# A nanobody on a penicillin-binding C-terminal domain: reading the interface residue by residue

## The target and its site

The target is a penicillin-binding C-terminal domain-containing protein from an unclassified member of the Elusimicrobiota; the sequence may be one domain of it. The binder is a nanobody, a single antibody domain that reaches its target mainly through three loops, CDR1 to CDR3. Everything said here about structure or binding is computed; nothing has been measured.

Target sequence: MSKIAERLAVEKTTHINIAYPIEGEIVSSPHYTFQIGTAPEAMRVAVSIDGGEWQPCREALGLWWHDWQDYQPGRHQIQVRIEKERGRMEISPIRRFLVQF

Starting nanobody: QVQLVESGGGLVQAGGSLRLSCVVSGSIFSTSVMGWYRQAPGKQRELVAAINSRGSTGYVDSVKGRFTISKDNAKKTVYLQMNSLKPEDTADYFCNLWLFRSDEDDVWGQGTQVTVSS

Structure prediction before any mutation:
């Protein structure tokens, strides 16, 4: 299937793709939604914002989403964790971005 | 080693314009966020404007519509065009380069003073 193959070909990490924010994205709005893609094996997805507690993402449209608000301008980072079968976990590299409003 | 050299500061009357330049020497410009920060006497340093490697920009509300950040990748230079200057814009202006390496290095310039007289 070309869409699945395109998705895998665009993403270097085979299991977790942080589609948004991109590395170094500048967020200029007081509301933002993280967009995460995963391999089909992901059963649950969570995000850690600035090293905080893991917060769940919702699944929709074949992707995973987390709404973010009430944040301050400045440097920020996220990591994404996926849970696979038998409780196996995978954690993404840190994605860094900037909030400027 | 990456170094930043700012220029273009000076004394200007309110309503005037200045263009700041920040020249990057060294190898890394492509995966970065560059920003202009300012620090007035007795105040904390604040991010004024930022530009990323894709050309997206952000501004603090107090300068929106008056300041424009831009870059010239061939010259490894980031600019801050400052129009309609106000005495409140008086500060040391610093260029910053945030490289997003695994060690989270950033680089600061030495600063250039902007003084806006009333």
């Amino acid at each position: 299937m070309s869409k699945i193959a395109e998705r895998l070909a665009v993403e270097k990490t085979t299991h977790i793709n942080i589609a948004y924010p991109i590395e170094g994205e500048i967020v200029s709005s007081p509301h933002y939604t993280f967009q995460i893609g995963t391999a089909p094996e992901a059963m649950r997805v969570a995000v850690s914002i600035d090293g905080g507690e893991w917060q769940p993402c919702r699944e929709a449209l074949g992707l995973w989403w987390h709404d973010w608000q009430d944040y301050q301008p400045g440097r920020h980072q996220i990591q994404v964790r996926i849970e696979k079968e038998r409780g196996r976990m995978e954690i993404s590299p840190i994605r860094r971005f900037l909030v400027q409003f | 080693q990456v170094q930043l050299v700012e220029s273009g500061g000076g004394l200007v009357q309110a309503g005037g314009s200045l263009r700041l330049s920040c020249v990057v020497s060294g190898s890394i410009f492509s995966t970065s966020v560059m920003g202009w920060y300012r620090q007035a006497p007795g105040k904390q340093r604040e991010l004024v404007a930022a530009i990323n490697s894709r050309g997206s920009t952000g501004y603090v509300d107090s300068v929106k519509g008056r300041f424009t950040i831009s870059k010239d990748n061939a010259k490894k230079t980031v600019y801050l065009q400052m129009n309609s200057l106000k005495p409140e814009d008086t500060a040391d202006y610093f260029c910053n380069l945030w490289l997003f390496r695994s060690d989270e290095d950033d680089v600061w310039g030495q600063g250039t003073q902007v003084t806006v007289s009333s």

Residues are numbered sequentially along each chain. The target's site combines strand residues R75, R96, F97 and L98 with loop residues I22, E23, G24, I26 and Q100. It is part greasy, part positively charged. In the starting model, the binder's V33 (CDR1) packs on G24, and N52 (CDR2) hydrogen-bonds to the backbone of G24 and packs on I26. In CDR3, W98 lies across R75, R96, F97 and L98, F100 covers E23, G24 and R96, and N96 and D106 both hold R75. From the framework, L47 packs on L98 and Q100.

Each step below makes one or more mutations in the best design so far. Try to answer before reading on.

## CDR3 against the arginines, with CDR2 alongside

Step 1 combines I51->N, F100->W and D106->E. I51 only grazes the target's I26, F100 packs on E23, G24 and R96, and D106 forms a salt bridge with R75. Are these mutations something I'd regret ordering, binding-wise?

Prediction: probably; binding gets worse, and the starting design stays the best so far. The model finds no reliable placement for the variant, so its new contacts can't be read. D106->E keeps the negative charge, so lost charge cannot be the explanation. The blame can't be divided among the three.

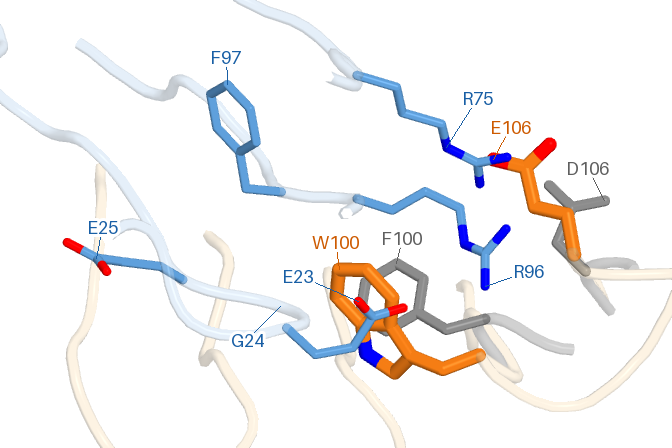
F100->W and D106->E on the earlier design's pose, near target residues E23, G24, R75 and R96, with old side chains gray, new ones orange and the target's blue. The close-ups each come from a single predicted structure, whose polar contacts are dashed; only those that persist from model to model count as bonds in the text.

Step 2 combines G58->V, Y59->W and W98->Q. G58 lightly touches I26 and Q100, Y59 lightly touches Q100 and F101, and W98 packs on R75, R96, F97 and L98. Do these mutations tighten or loosen the modelled complex?

Prediction: they loosen it, and the starting design remains the best so far. No dependable pose emerges. A likely contributor is W98->Q, which swaps a broad aromatic surface for a smaller polar chain, though the other two mutations may matter too.

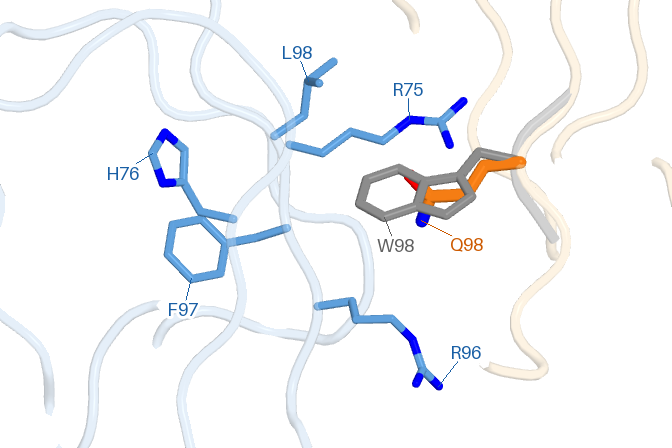
W98->Q on the earlier design's pose, near target residues R75, R96, F97 and L98.

Step 3 combines Y59->R, R101->E and D106->W. Y59 grazes Q100 and F101, R101 grazes R96, and D106 holds R75 by a salt bridge. How would you describe the impact on binding?

Prediction: negative, most likely; the starting design is kept. The interface is not modelled with confidence. Tryptophan has no charge to offer R75, which may be part of the loss, but the three mutations are not separated.

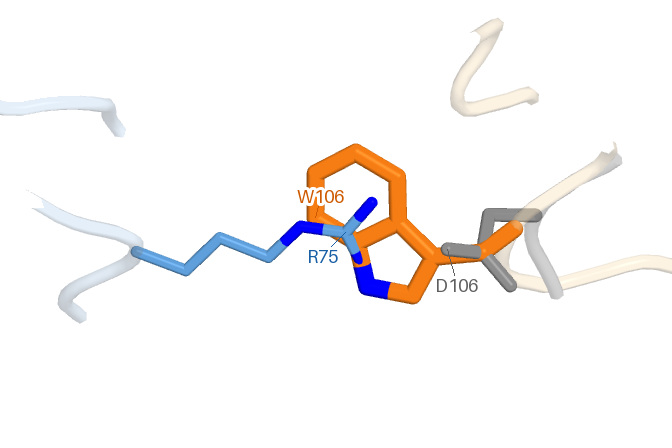
D106->W on the earlier design's pose, beside target residue R75.

## CDR1 over G24

Step 4 is a single mutation, V33->I. V33 packs on G24, and isoleucine is only slightly larger and just as greasy. Is V33->I something I'd regret ordering?

Prediction: probably; binding gets worse, and the starting design stays the best so far. The model can't settle on a pose. Perhaps the added bulk is unwelcome in this setting, but no contact is available to confirm it.

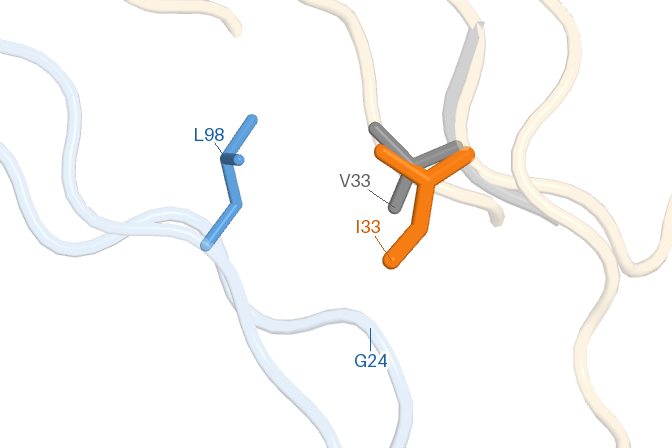
V33->I on the earlier design's pose, near target residues G24 and L98.

## The CDR2 edge, with CDR3 alongside

Step 5 combines S56->I, G58->D and R101->F. S56 lightly touches I26, G58 lightly touches I26 and Q100, and R101 brushes R96. Does the set tighten or loosen the complex in the computational model?

Prediction: it loosens the complex, so the starting design carries on. The new contacts can't be trusted. One possible factor is that G58, with no side chain, gives way to a residue that needs room.

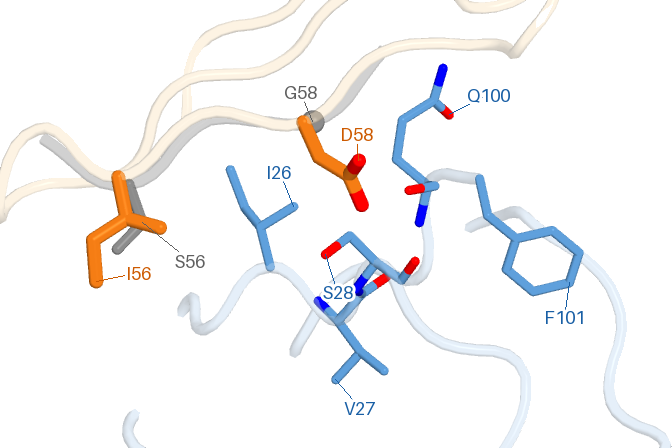
S56->I and G58->D on the earlier design's pose, near target residues I26, Q100 and F101.

Step 6 combines S56->N, G58->H and S102->G. S56 and G58 make the same light touches as before, while S102 has no steady contact with the target. How would you describe the impact on binding?

Prediction: negative, most likely, and the starting design is retained. Again there is no credible pose. Added bulk at position 58 is again a possible cause, not an isolated one.

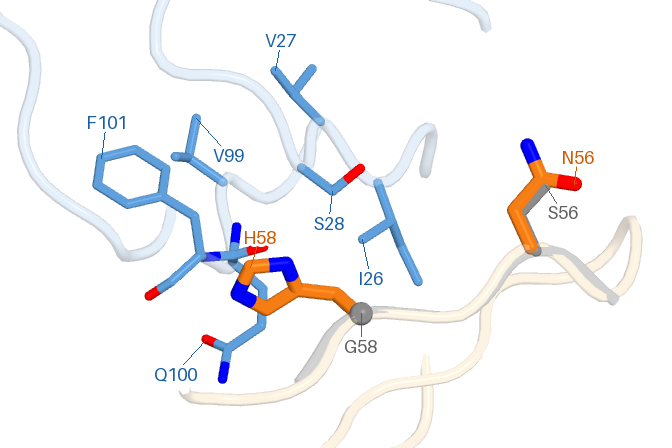
S56->N and G58->H on the earlier design's pose, near target residues I26, Q100 and F101.

Step 7 combines G58->L, N96->K and D106->N. G58 lightly touches I26 and Q100, N96 hydrogen-bonds to R75, and D106 makes its salt bridge with R75. Would I regret ordering this set?

Prediction: probably; binding gets worse, and the starting design stands. The variant's pose is unreliable. Two of the mutations make the binder more positive close to a positive arginine, a plausible source of trouble.

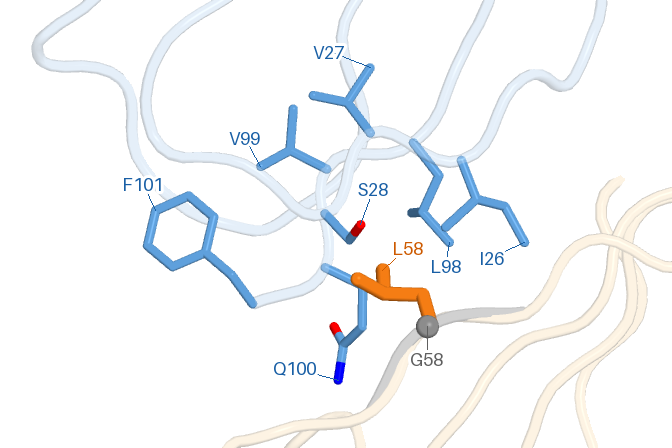
G58->L on the earlier design's pose, near target residues I26, L98, Q100 and F101.

Step 8 combines N96->Q and R101->E. N96 hydrogen-bonds to R75, and R101 lightly touches R96. Do these mutations tighten or loosen the modelled complex?

Prediction: they loosen it, leaving the starting design in place. No firm pose is found. Glutamine is polar like asparagine but longer, so the hydrogen bond to R75 may not survive the change; R101->E could equally be responsible.

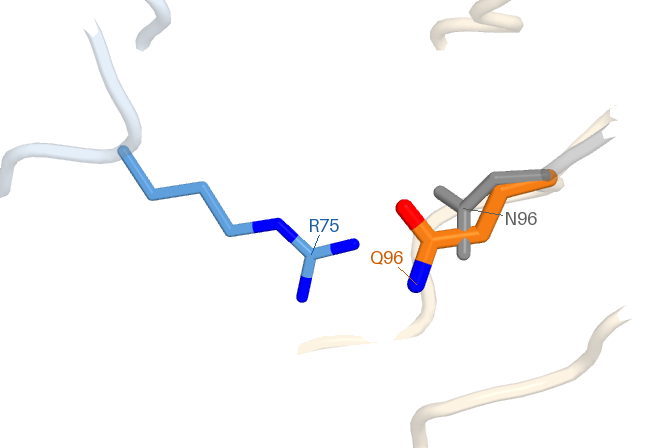
N96->Q on the earlier design's pose, beside target residue R75.

Step 9 combines S56->D, Y59->R and E104->D. S56 grazes I26, Y59 grazes Q100 and F101, and E104 has no steady contact. How would you describe the impact on binding?

Prediction: negligible, most likely; the starting design remains the best so far, and these mutations are not carried forward. D56 and R59 keep the same light touches, while D104 gains a salt bridge with R96. The contacts don't explain why that gain brings no predicted benefit.

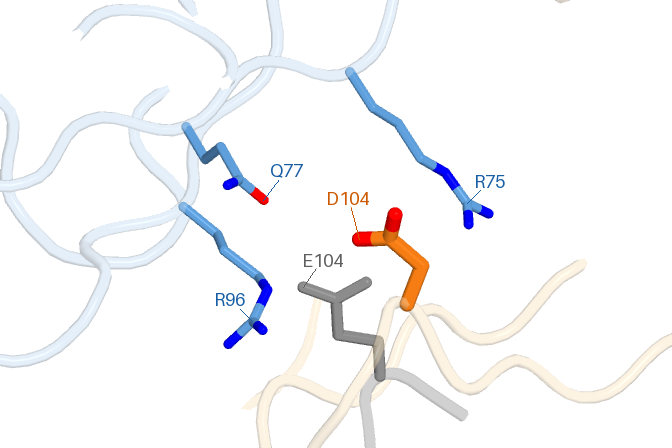
E104->D, near target residues R75, Q77 and R96.

Step 10 combines G58->R and W98->Y. G58 lightly touches I26 and Q100, and W98 packs on R75, R96, F97 and L98. Is this pair something I'd regret ordering?

Prediction: probably; binding gets worse, and the starting design is still the one to build on. The pose is not dependable. Tyrosine is aromatic but smaller than tryptophan, so it may cover less of this surface, though G58->R changes at the same time.

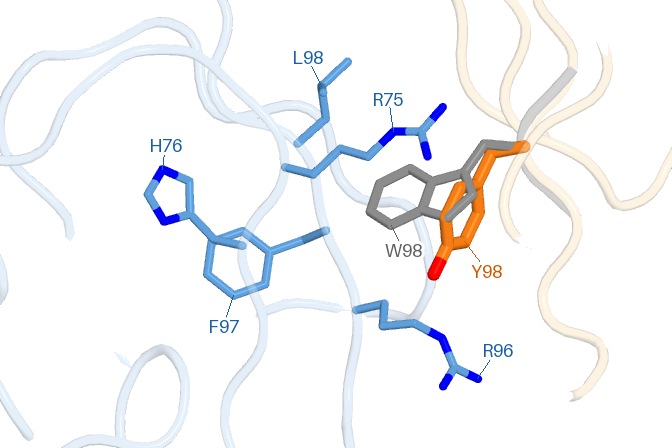
W98->Y on the earlier design's pose, near target residues R75, R96, F97 and L98.

Step 11 is S56->Q alone. S56 barely reaches I26. Does S56->Q tighten or loosen the complex?

Prediction: it tightens the complex, and the S56->Q design becomes the best so far. Q56 packs on the target's E25 and hydrogen-bonds to the backbone of I26, while W98 loses its packing on L98. The longer polar side chain probably gives more than the lost contact takes away.

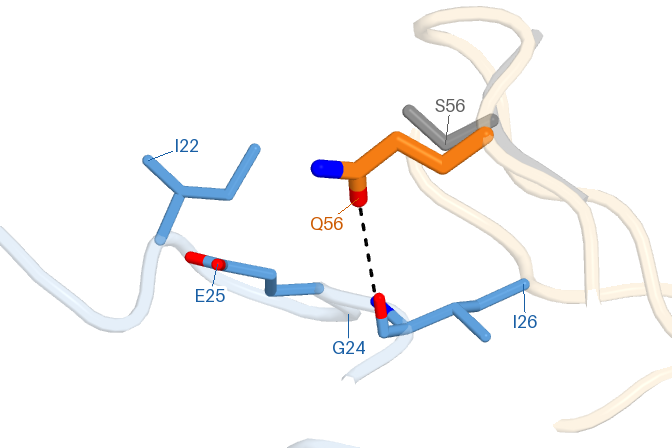
S56->Q, near target residues I22, G24, E25 and I26.

## Back to R75

Step 12 is D106->Y alone, made in the design carrying Q56. D106 packs on R75 and forms a salt bridge with it. How would you describe the impact on binding?

Prediction: strongly negative, most likely; the Q56 design stays the best so far. The model offers no confident placement. Tyrosine lacks the negative charge that pairs with R75, which is the likeliest reason.

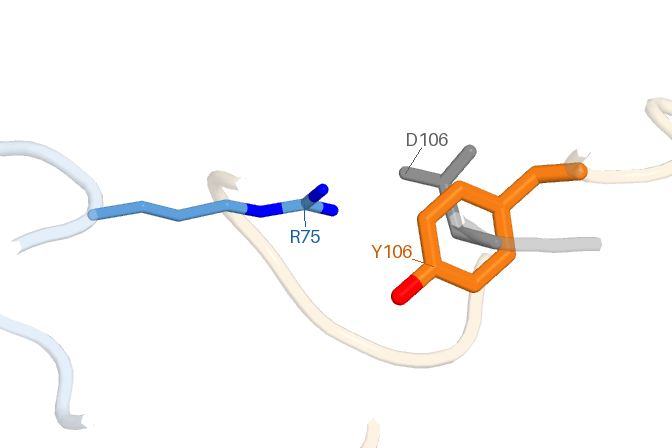
D106->Y on the earlier design's pose, beside target residue R75.

## The loop from I22 to I26

Step 13 combines R54->E and F100->Y. R54 packs on I22. F100 packs on E23, G24 and R96, and its backbone hydrogen-bonds to R96. Would I regret ordering this pair?

Prediction: no, it improves binding, and the design with both mutations becomes the best so far. E54 only skims I22, Y100 keeps all the contacts of F100, and the binder's K64 now packs on F101. These contacts don't show clearly where the gain comes from, and neither mutation can claim it alone.

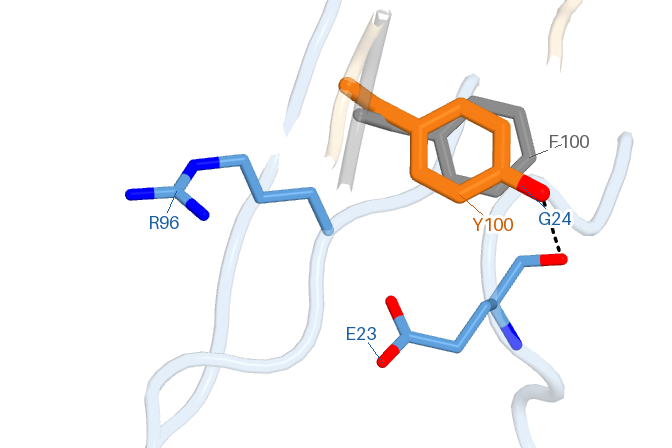
F100->Y, near target residues E23, G24 and R96.

Step 14 is N52->G alone. N52 hydrogen-bonds to the backbone of G24 and packs on I26. Does N52->G tighten or loosen the complex?

Prediction: it loosens the complex markedly, and the step 13 design is kept. The pose is lost to the model. Glycine has no side chain with which to make either contact, a likely explanation.

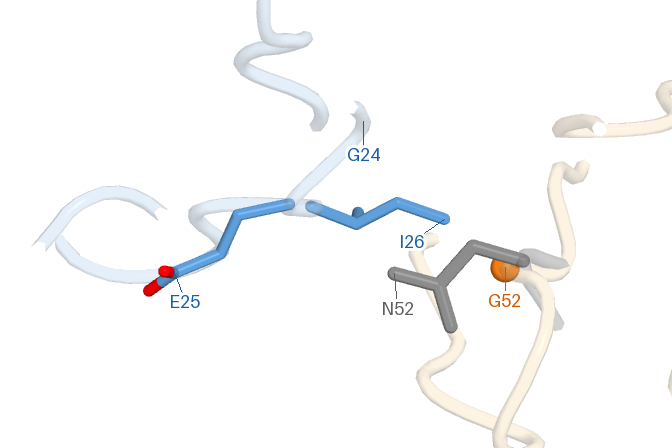
N52->G on the earlier design's pose, near target residues G24, E25 and I26.

Step 15 combines V33->I, L99->D and R101->H. V33 packs on G24, L99 has no steady contact, and R101 packs on E23. V33->I also appears in step 4, alone and in the starting design. How would you describe the impact on binding now?

Prediction: positive, most likely, and this triple mutant becomes the best so far. I33 packs on G24, I26 and L98, H101 adds a hydrogen bond to E23 while still packing on it, and D99 has no steady contact. The larger greasy side chain at 33 may help here, but the credit belongs to the set.

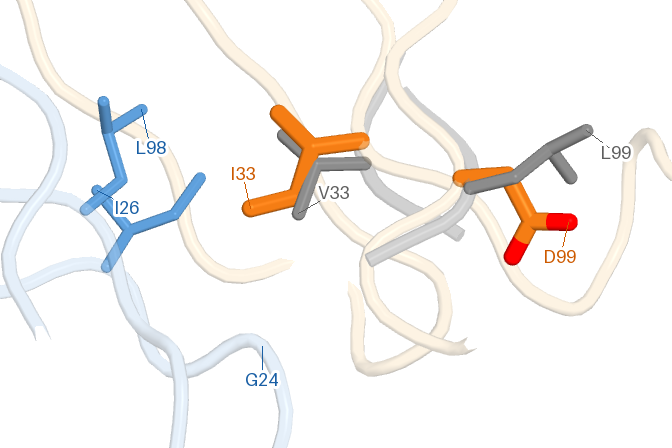
V33->I and L99->D, near target residues G24, I26 and L98.

Step 16 combines I33->V, Q56->Y and Y100->F. I33 packs on G24, I26 and L98; Q56 packs on E25 and hydrogen-bonds to the backbone of I26; Y100 packs on E23 and G24. Is this set something I'd regret ordering?

Prediction: very probably; binding gets far worse, and the step 15 design stays the best. No trustworthy pose appears. Tyrosine at 56 may not replace glutamine's polar contacts, but all three mutations could contribute.

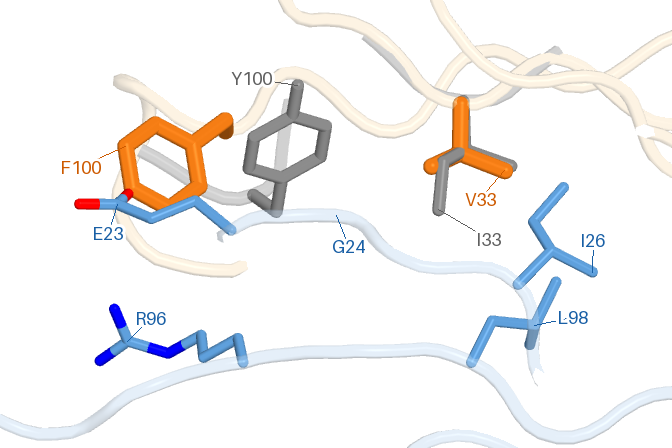
I33->V and Y100->F on the earlier design's pose, near target residues E23, G24, I26, R96 and L98.

## The whole interface

The overall best is the step 15 design, predicted to bind far better than the start, with moderate confidence in its modelled interface. It carries V33->I, R54->E, S56->Q, L99->D, F100->Y and R101->H.

Final nanobody: QVQLVESGGGLVQAGGSLRLSCVVSGSIFSTSIMGWYRQAPGKQRELVAAINSEGQTGYVDSVKGRFTISKDNAKKTVYLQMNSLKPEDTADYFCNLWDYHSDEDDVWGQGTQVTVSS

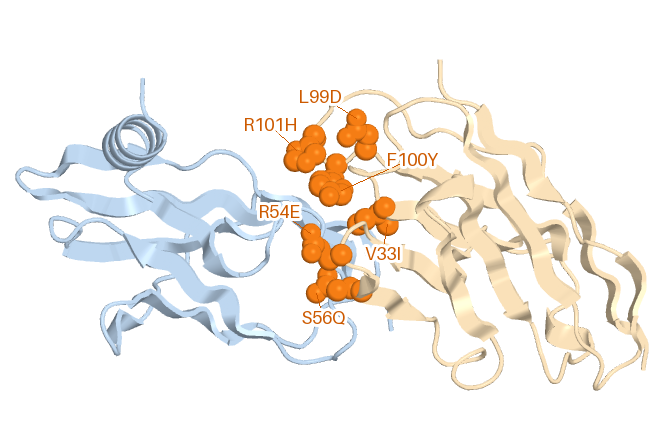
The whole final complex, with the target pale blue, the binder pale orange and the side chains that differ from the start shown as orange spheres.

## What this target wants from a binder

For the loop from E23 to I26, the predictions favor polar side chains that reach its backbone. N52 has the clearest case for staying, since its loss alone is costly, and Q56 is the clearest single gain. Other residues tried at 56 bring no predicted gain, though always in company. Y100 and H101 suit E23 in the final model, but neither is tested alone.

For the arginines, they favor a negative charge at D106, facing R75: an uncharged tyrosine there is badly predicted on its own. Glutamate, tested only in a mixed set, leaves open whether charge alone is enough. D103 also pairs with R96 in the final model. Keeping N96 and the broad aromatic W98 is the safer course, though their replacements are never isolated.

For the greasy patch of I26 and L98, I33 fits the final design, yet V33->I alone fails in the starting one, so its value seems to depend on its surroundings. L47 also packs on L98 and is never varied.

What to avoid, on these predictions, is removing the side chain of N52 or the charge of D106. Side chains at G58 are best avoided too: five different ones all sit in losing sets, though never alone.